# Designing a minibinder against Si:dkey-241l7.4

Target, Si:dkey-241l7.4: MMFLLRSLLLLSIVFSMEGADEERLRCERGWSGSGSRCFRFFSRSVNWVTAERNCQSLGGNLASVHDQVENDFLLSLVPGSTRCWIGGHDGEQDGQWLWSDGSVYGYTNWCSGEPSGGSEHCLEINWTSNRCWNDQRCSTRMGYLCAKRRVPC

Starting binder: EKFAFRLELEEEKNPDGEEEIYVSVDFIDKNGREFQMDKTLKEFYEIYRDYLEEEEITSYEELEKMSLKELKKLFAKVAIKVIKDILLQ

Predicted complex (target, then binder):
């Protein structure tokens, strides 16, 4: 079986009318979705705690990451040269990483040699050309990714 | 290698009352996993600058001058490349 470039475009390319009913079942405008969650990158540089509180004010948390496809999708939402906080932290006990949204910590994508430990207790993505994970001092300022559950009205 | 996608461009007022163009890309991987991307045209330019340079777009001003019809044709090509990079690394 073969799919050409044409078949990659089988879904219609359409100009949507404002207010289409499909938008009510989707993530809100400006948020990108995968599964039951919606995500948004914010370029304003802030420390980790401020980023987490900003996400909470929007009804979510800093993003957690649970498999490689999700990792790659989240990276696609962030400019390629931009460092970005996500929700991992180990400040309660060094080396014991938790997600701020309370989800199970399992999947990882640490860059080689990371996490380095010491005073670096917060998780950033898009580190090095491999776009992998780094632990960083939580007072460092950078952009951030929020996640929230997709909720019905 | 094979995925289906849908591309929409809509002009809407942002919370500040200014008109903005939003680009929405929905796609499904070979396992049926669904994804939705929704960003302003400016955000798409900043994230996808390298893909746009391959299409000879080197500034955001060039996108601002394009009609929605022209933008749809451009972003159909860009979306294919972006989705491949997400799904097929």
């Amino acid at each position: 079986m073969m799919f050409l470039l044409r078949s990659l475009l089988l879904l219609s390319i359409v100009f949507s009318m404002e207010g289409a009913d499909e938008e009510r079942l989707r993530c809100e405008r400006g948020w990108s979705g995968s599964g039951s969650r919606c995500f948004r990158f914010f370029s304003r540089s802030v420390n980790w705690v401020t980023a987490e509180r900003n996400c909470q004010s929007l009804g979510g948390n800093l993003a957690s990451v649970h498999d490689q496809v999700e990792n790659d999708f989240l990276l696609s939402l962030v400019p390629g040269s931009t460092r970005c906080w996500i929700g991992g932290h180990d400040g309660e006990q060094d080396g014991q990483w938790l997600w701020s949204d309370g989800s199970v910590y399992g999947y990882t994508n640490w860059c080689s040699g990371e996490p380095s430990g010491g005073s670096e207790h917060c998780l950033e993505i898009n580190w090095t050309s491999n776009r992998c994970w780094n632990d960083q001092r939580c007072s460092t300022r950078m952009g951030y990714l929020c996640a929230k559950r997709r909720v019905p009205c | 290698e094979k995925f289906a996608f849908r591309l929409e461009l809509e002009e809407e007022k942002n919370p500040d009352g200014e008109e903005e163009i939003y680009v929405s890309v929905d796609f499904i991987d070979k396992n049926g996993r669904e994804f939705q991307m929704d960003k302003t045209l400016k955000e798409f330019y900043e994230i996808y600058r390298d893909y746009l340079e391959e299409e000879e777009i080197t500034s955001y001003e060039e996108l601002e001058k394009m009609s929605l019809k022209e933008l749809k044709k451009l972003f159909a090509k860009v979306a294919i490349k972006v989705i491949k990079d997400i799904l097929l690394q």

Every structure and effect on binding here comes from a prediction model, so each is a presumably reasonable guess and not a measurement.

1. Binder Phe5 sits in a loop and rests against target Leu9. What does p.Phe5Pro do to the starting design? Predicted binding is essentially unchanged, and the starting design remains the current lead. Proline finds no lasting contact, and as the binder shifts, its Ile47 leaves target Leu77. The contact with Leu9 seems to contribute little.

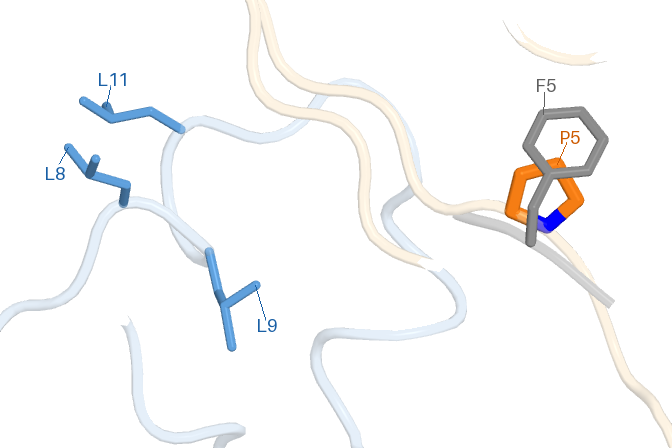
The p.Phe5Pro mutation near target Leu8, Leu9 and Leu11, with the old side chain gray, the new one orange and target residues blue. The close-ups each come from a single predicted structure, whose polar contacts are dashed; the discussion ignores those that don't recur across predictions.

2. In the binder's third strand, Phe35 lies against target Ser34, Val69 and Phe73. How does p.Phe35Tyr compare? The modelled interaction gets weaker. Tyrosine keeps Ser34 and Phe73 but loses Val69, although the repositioned binder adds a hydrogen bond from its Arg33 to target Ser34 and a contact from its Gln36 to target Cys27. A hydroxyl probably fits poorly on this largely nonpolar patch.

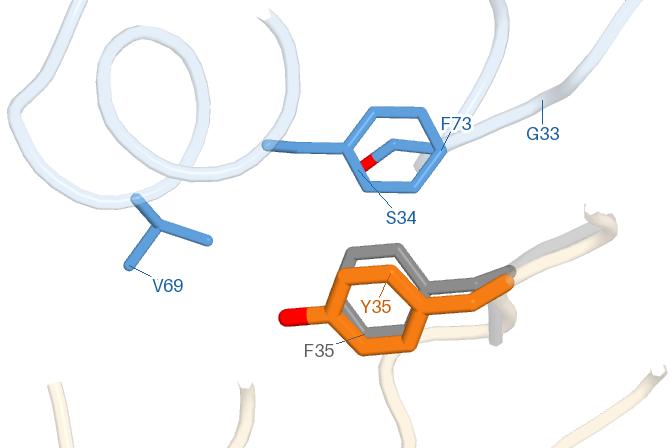
The p.Phe35Tyr mutation beside target Ser34, Val69 and Phe73.

3. Binder Glu8, in the first strand, has no consistent partner on the target. What follows when p.Glu8Gln removes its charge? Predicted binding stays level. Glutamine is equally unengaged, and a salt bridge that appears between binder Glu43 and target Arg40 in the adjusted pose brings no net gain.

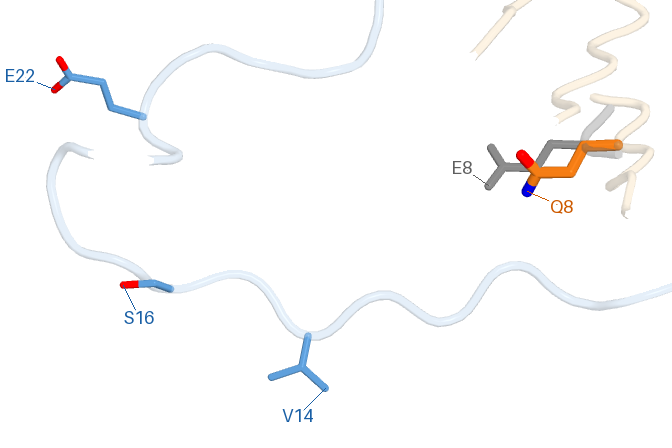
The p.Glu8Gln mutation with target Val14, Ser16 and Glu22.

4. Further along that strand, binder Glu10 forms a salt bridge with target Arg29. What is the effect of p.Glu10Asp? The modelled interaction is about as strong as before. Aspartate preserves the bridge, while the binder moves and its Lys39 loses a hydrogen bond to the backbone of target Leu77. Either length of acidic side chain appears able to serve Arg29.

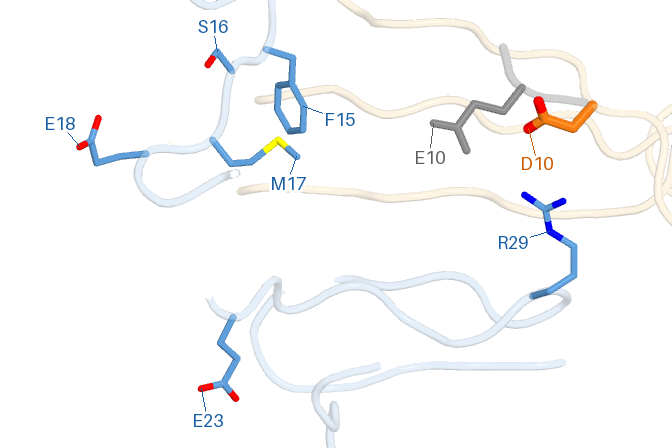
The p.Glu10Asp mutation with target Arg29, Glu23 and Phe15 through Glu18.

5. Lys2, in the loop at the binder's N terminus, only grazes target Leu4. How does p.Lys2Gly fare? It is predicted to diminish binding. Glycine makes no regular contact, and the binder settles differently. Losing so faint a contact hardly explains the result, though a more flexible backbone might play a part.

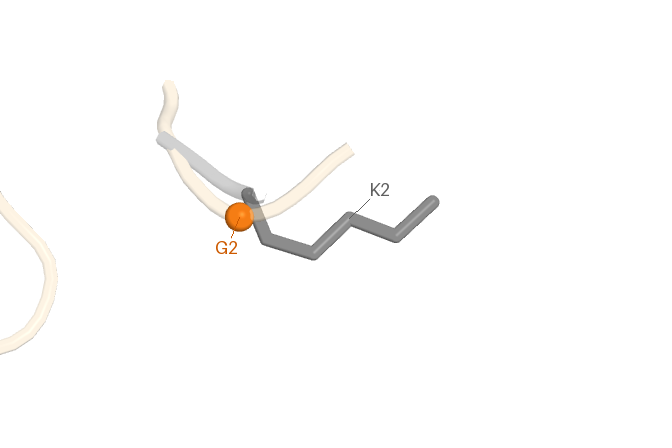
The p.Lys2Gly mutation, with the old binder overlaid on the new pose and no target residue near enough to show.

6. Binder Met37, in the third strand, leans on target Phe73. What happens with p.Met37Trp? The mutation is predicted to boost binding, and this variant becomes the current lead. Tryptophan retains Phe73 and hydrogen-bonds to target Ser76, while a change in pose brings binder Ile86 against target Asp72. The indole likely suits this target helix because it offers both a broad nonpolar face and an NH donor.

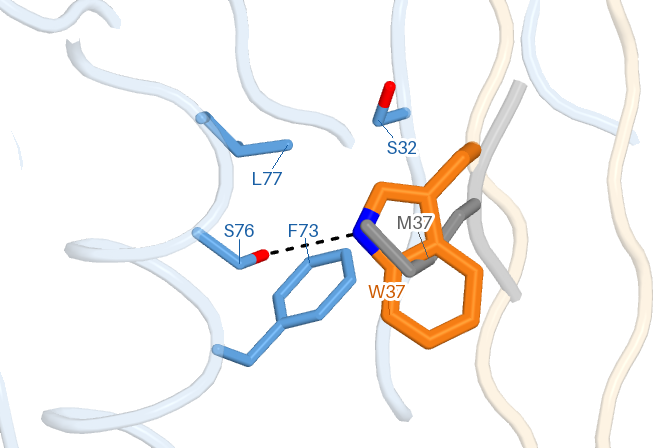
The p.Met37Trp mutation among target Ser32, Phe73, Ser76 and Leu77.

7. Binder Ala4 is a loop residue without a stable target contact, while Ile86, in the binder's third helix, touches target Asp72 and Ser76. What comes of p.Ala4Val/p.Ile86Val? Predicted binding holds steady, so neither mutation is kept. The binder shifts, but its Val4 stays unengaged and its Val86 reaches the same partners as isoleucine. Both nonpolar replacements seem tolerated, at least together.

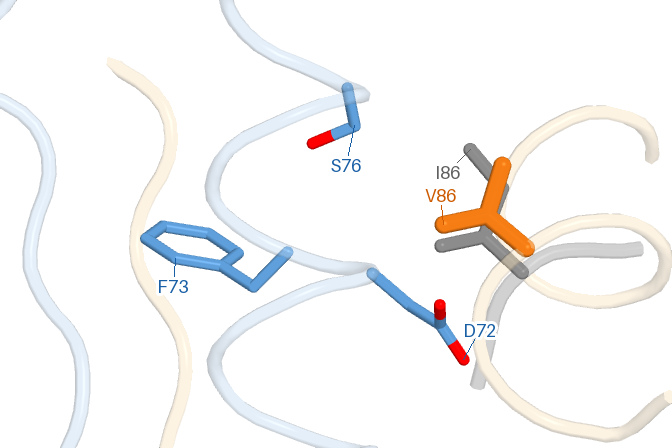
The p.Ile86Val mutation next to target Asp72, Phe73 and Ser76.

8. Phe27 belongs to the binder's second strand and has no sustained contact with the target. Where does p.Phe27His leave the design? The modelled interaction gets much weaker. Histidine finds no partner either, and the pose changes: binder Asp26 and Gln36 both lose target Arg26, and binder Lys39 no longer rests on target Leu77. Phenylalanine may support the binder's own fold, holding the contact residues in place in a way that a smaller, polar ring cannot.

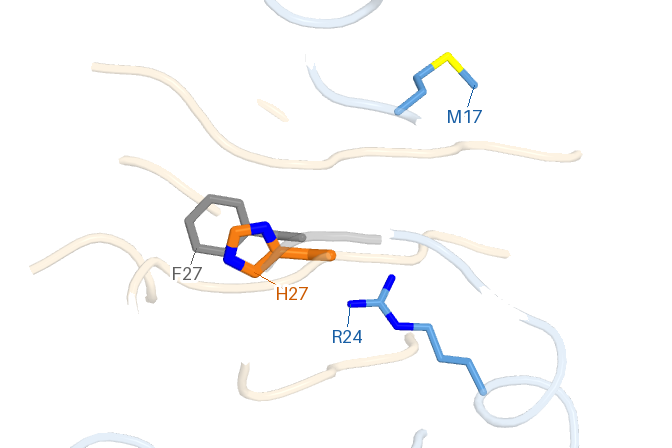
The p.Phe27His mutation with target Met17 and Arg24.

9. Binder Ile86 still lies against target Asp72 and Ser76. What does p.Ile86Arg do there? Predicted binding diminishes. Arginine loses both contacts and ends up close to target Arg131, and the altered pose also puts binder Arg6 near target Arg26. Repulsion between positive charges, together with the lost packing, is the likely cause.

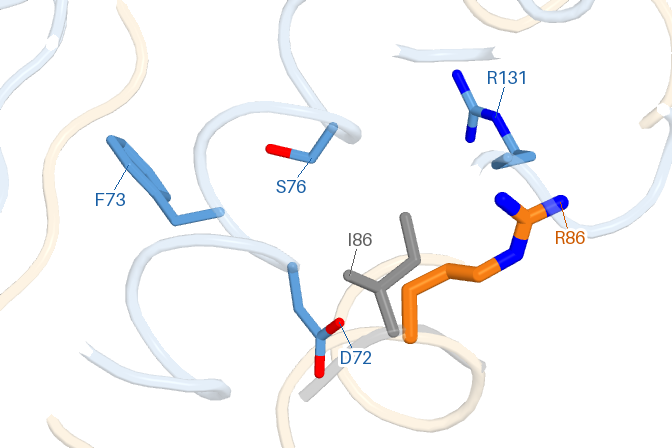
The p.Ile86Arg mutation with target Asp72, Ser76 and Arg131.

10. Ala4, in the binder's opening loop, has no regular target partner. How does the design respond to p.Ala4Lys? The modelled interaction weakens. Lysine is also unengaged, while binder Asp38 gains a contact with target Gly30 and binder Gln89 a hydrogen bond to target Asp72. These contacts do not explain the decline, or why the earlier variant carrying valine here escaped it.

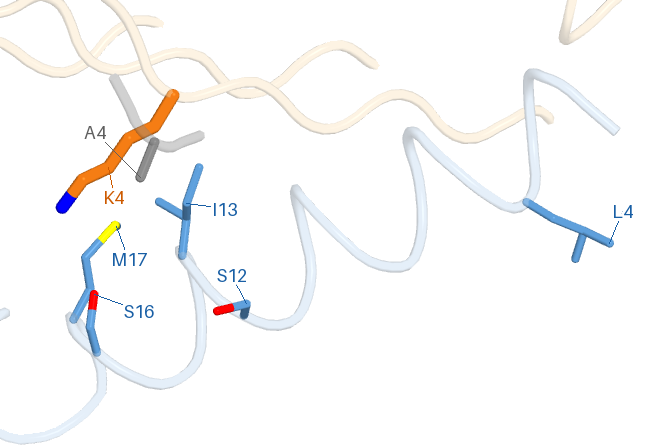
The p.Ala4Lys mutation near target Leu4, Ser12, Ile13, Ser16 and Met17.

11. In the current lead, neither binder Phe5 in the loop nor binder Gly32 in the third strand holds on to the target. What is expected of p.Phe5Gly/p.Gly32Arg? The pair is predicted to diminish binding sharply. Neither new residue engages the target, although the displaced binder gains contacts from its Asp38 to target Gly30 and its Glu43 to target Arg40. Removing one glycine and adding another could disturb the binder's backbone, but the two effects cannot be separated.

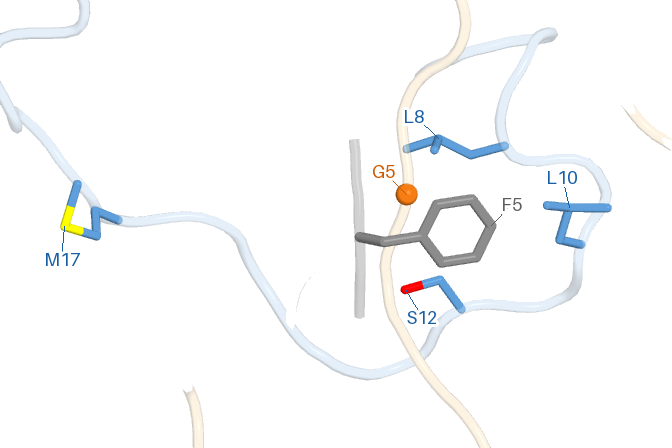
The p.Phe5Gly mutation with target Leu8, Leu10, Ser12 and Met17.

12. What does p.Ile86Phe do at the binder helix position that touches target Asp72 and Ser76? The modelled interaction gets stronger, making this variant the current lead. Phenylalanine keeps Ser76 and exchanges Asp72 for target Leu75 and Arg131, and binder Glu43 pairs with target Arg40. The ring probably reaches surface that isoleucine and valine miss, and it can lie against Arg131 without the repulsion an arginine meets. The Glu43 bridge is a less convincing explanation, since it also appears in variants that do not improve.

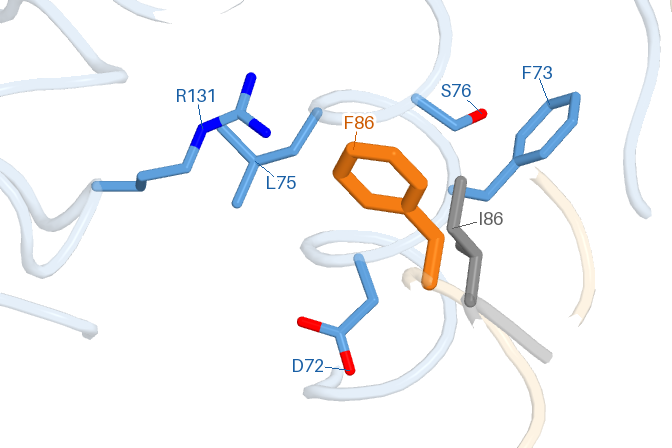
The p.Ile86Phe mutation among target Asp72, Leu75, Ser76 and Arg131.

13. Glu64, in the binder's second helix, makes no lasting contact with the target. What results from p.Glu64Asp? Predicted binding is much the same. Aspartate also stays clear of the target, and a conservative exchange away from the interface presumably gives it little to sense.

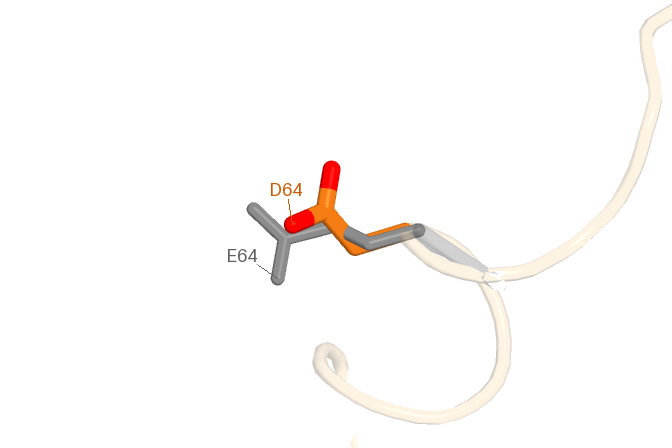
The p.Glu64Asp mutation, with no target residue within drawing range.

14. Binder Tyr22, in the second strand, rests on target Arg29. Binder Asp38, in the third, packs and forms a salt bridge with that arginine, and hydrogen-bonds with target Gly30 and Ser32. How does p.Tyr22Trp/p.Asp38Asn perform? It is predicted to diminish binding. Tryptophan covers Arg29 and Gly30, and binder Gln36 bonds to the backbone of target Cys27. Asparagine still touches Arg29, bonds with Gly30 and Ser32, and adds the backbone of target Glu28, but the salt bridge is gone. That lost charge pairing is a plausible cause, though neither mutation is tested alone.

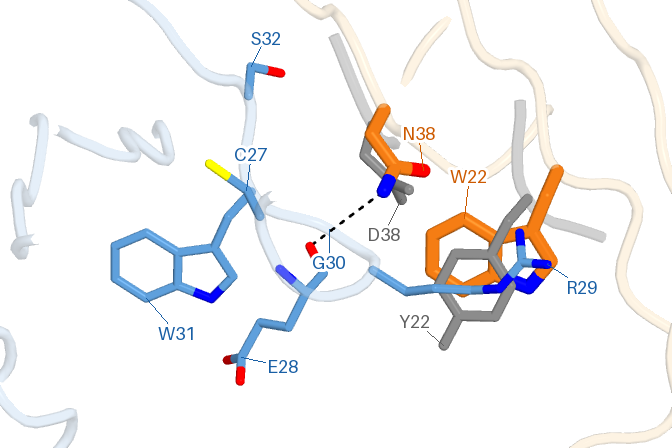
The p.Tyr22Trp/p.Asp38Asn mutations along target Cys27 through Ser32, including Arg29.

15. Glu46, in the binder's first helix, just brushes target Pro79. What is the consequence of p.Glu46Asp? The modelled interaction neither strengthens nor weakens appreciably. The pose moves, yet aspartate makes the same glancing contact, suggesting that side-chain length matters little at this edge.

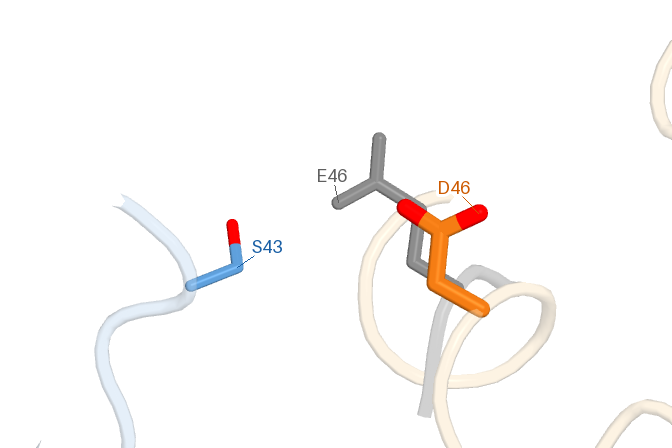
The p.Glu46Asp mutation with target Ser43.

16. Binder Gln36, in the third strand, lies against target Arg26 and pairs backbone to backbone with target Gly33. Binder Ile47, in the first helix, rests on target Val78 and Pro79. What does p.Gln36Asn/p.Ile47Ala do? It is predicted to boost binding, and both mutations enter the current lead. Asparagine keeps the Gly33 pairing but gives up Arg26, and alanine only skims target Leu77 through Gly80. Meanwhile, binder Lys39 regains its hydrogen bond to the Leu77 backbone. Smaller side chains may let the binder seat itself better, but neither mutation can be credited individually.

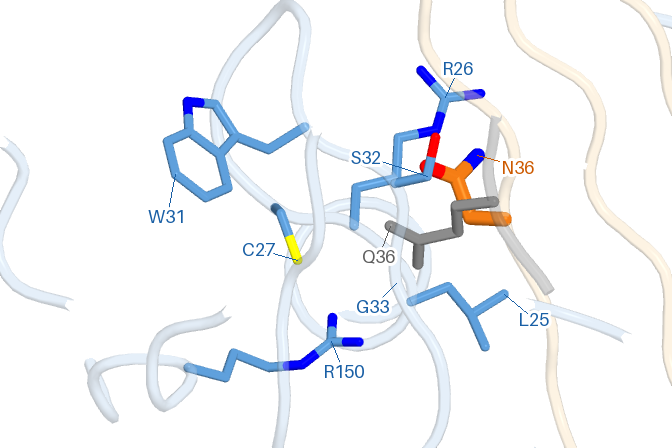
The p.Gln36Asn mutation near target Arg26, Cys27, Ser32 and Gly33.

17. Ser24, in the binder's second strand, now sits at the fringe of target Arg26 and Arg29. How does p.Ser24Leu compare? Predicted binding is effectively unchanged, and the mutation is not kept. Leucine only grazes Arg29, while a shift brings binder Asp38 against target Gly30. The added bulk apparently finds little to pack against.

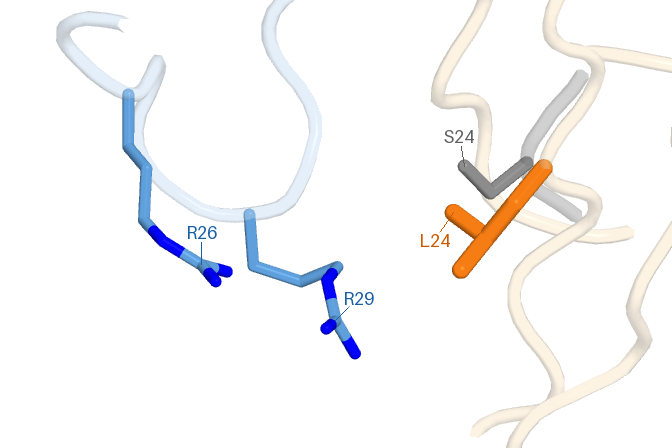
The p.Ser24Leu mutation beside target Arg26 and Arg29.

The best design overall is variant 16, which carries p.Gln36Asn/p.Met37Trp/p.Ile47Ala/p.Ile86Phe. It has a confidently modelled interface and is predicted to bind far better than the starting design.

Final binder: EKFAFRLELEEEKNPDGEEEIYVSVDFIDKNGREFNWDKTLKEFYEAYRDYLEEEEITSYEELEKMSLKELKKLFAKVAIKVIKDFLLQ

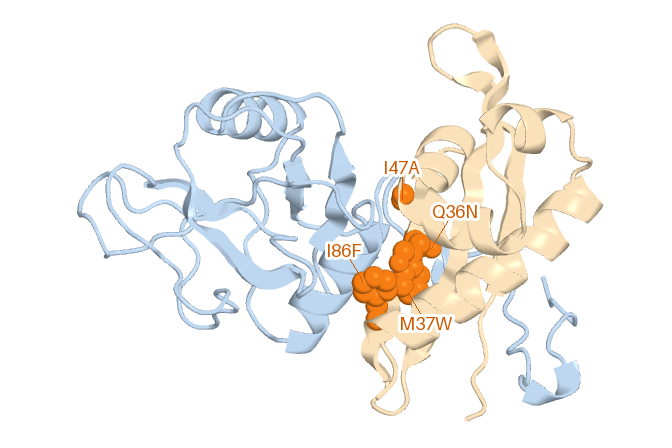
The final complex, with the target pale blue, the binder pale orange and the side chains that differ from the start as orange spheres.

The predictions favor a binder whose third strand pairs with target Gly33 through the backbone at position 36, with aromatic side chains covering the nearby target helix. Binder position 35 does better with phenylalanine than tyrosine against target Val69 and Phe73. Position 37 favors tryptophan, which lies on target Phe73 and Leu77 and bonds to Ser76. Position 86 favors phenylalanine against target Leu75, Ser76 and Arg131. Binder Lys39 and Tyr48 add hydrogen bonds to the backbone of target Leu77 and Ser76, respectively, and the smaller Asn36 and Ala47 are favored as a pair.

Around this center, the modelled interface relies on complementary charges. Target Arg29 is met by binder Glu10, Glu12 and Asp38, with Tyr22 packed alongside, and aspartate also serves at position 10. Target Arg26 pairs with binder Glu8 and Asp26, target Arg24 with binder Glu34, target Arg40 with binder Glu43, and target Asp67 with binder Arg33.

The predictions argue against placing a positive charge beside target Arg131 and, less certainly, against neutralizing binder Asp38. They also favor keeping binder Phe27 and being cautious with Lys2, Ala4 and Gly32, since variants that alter these residues can weaken predicted binding even though they hardly touch the target.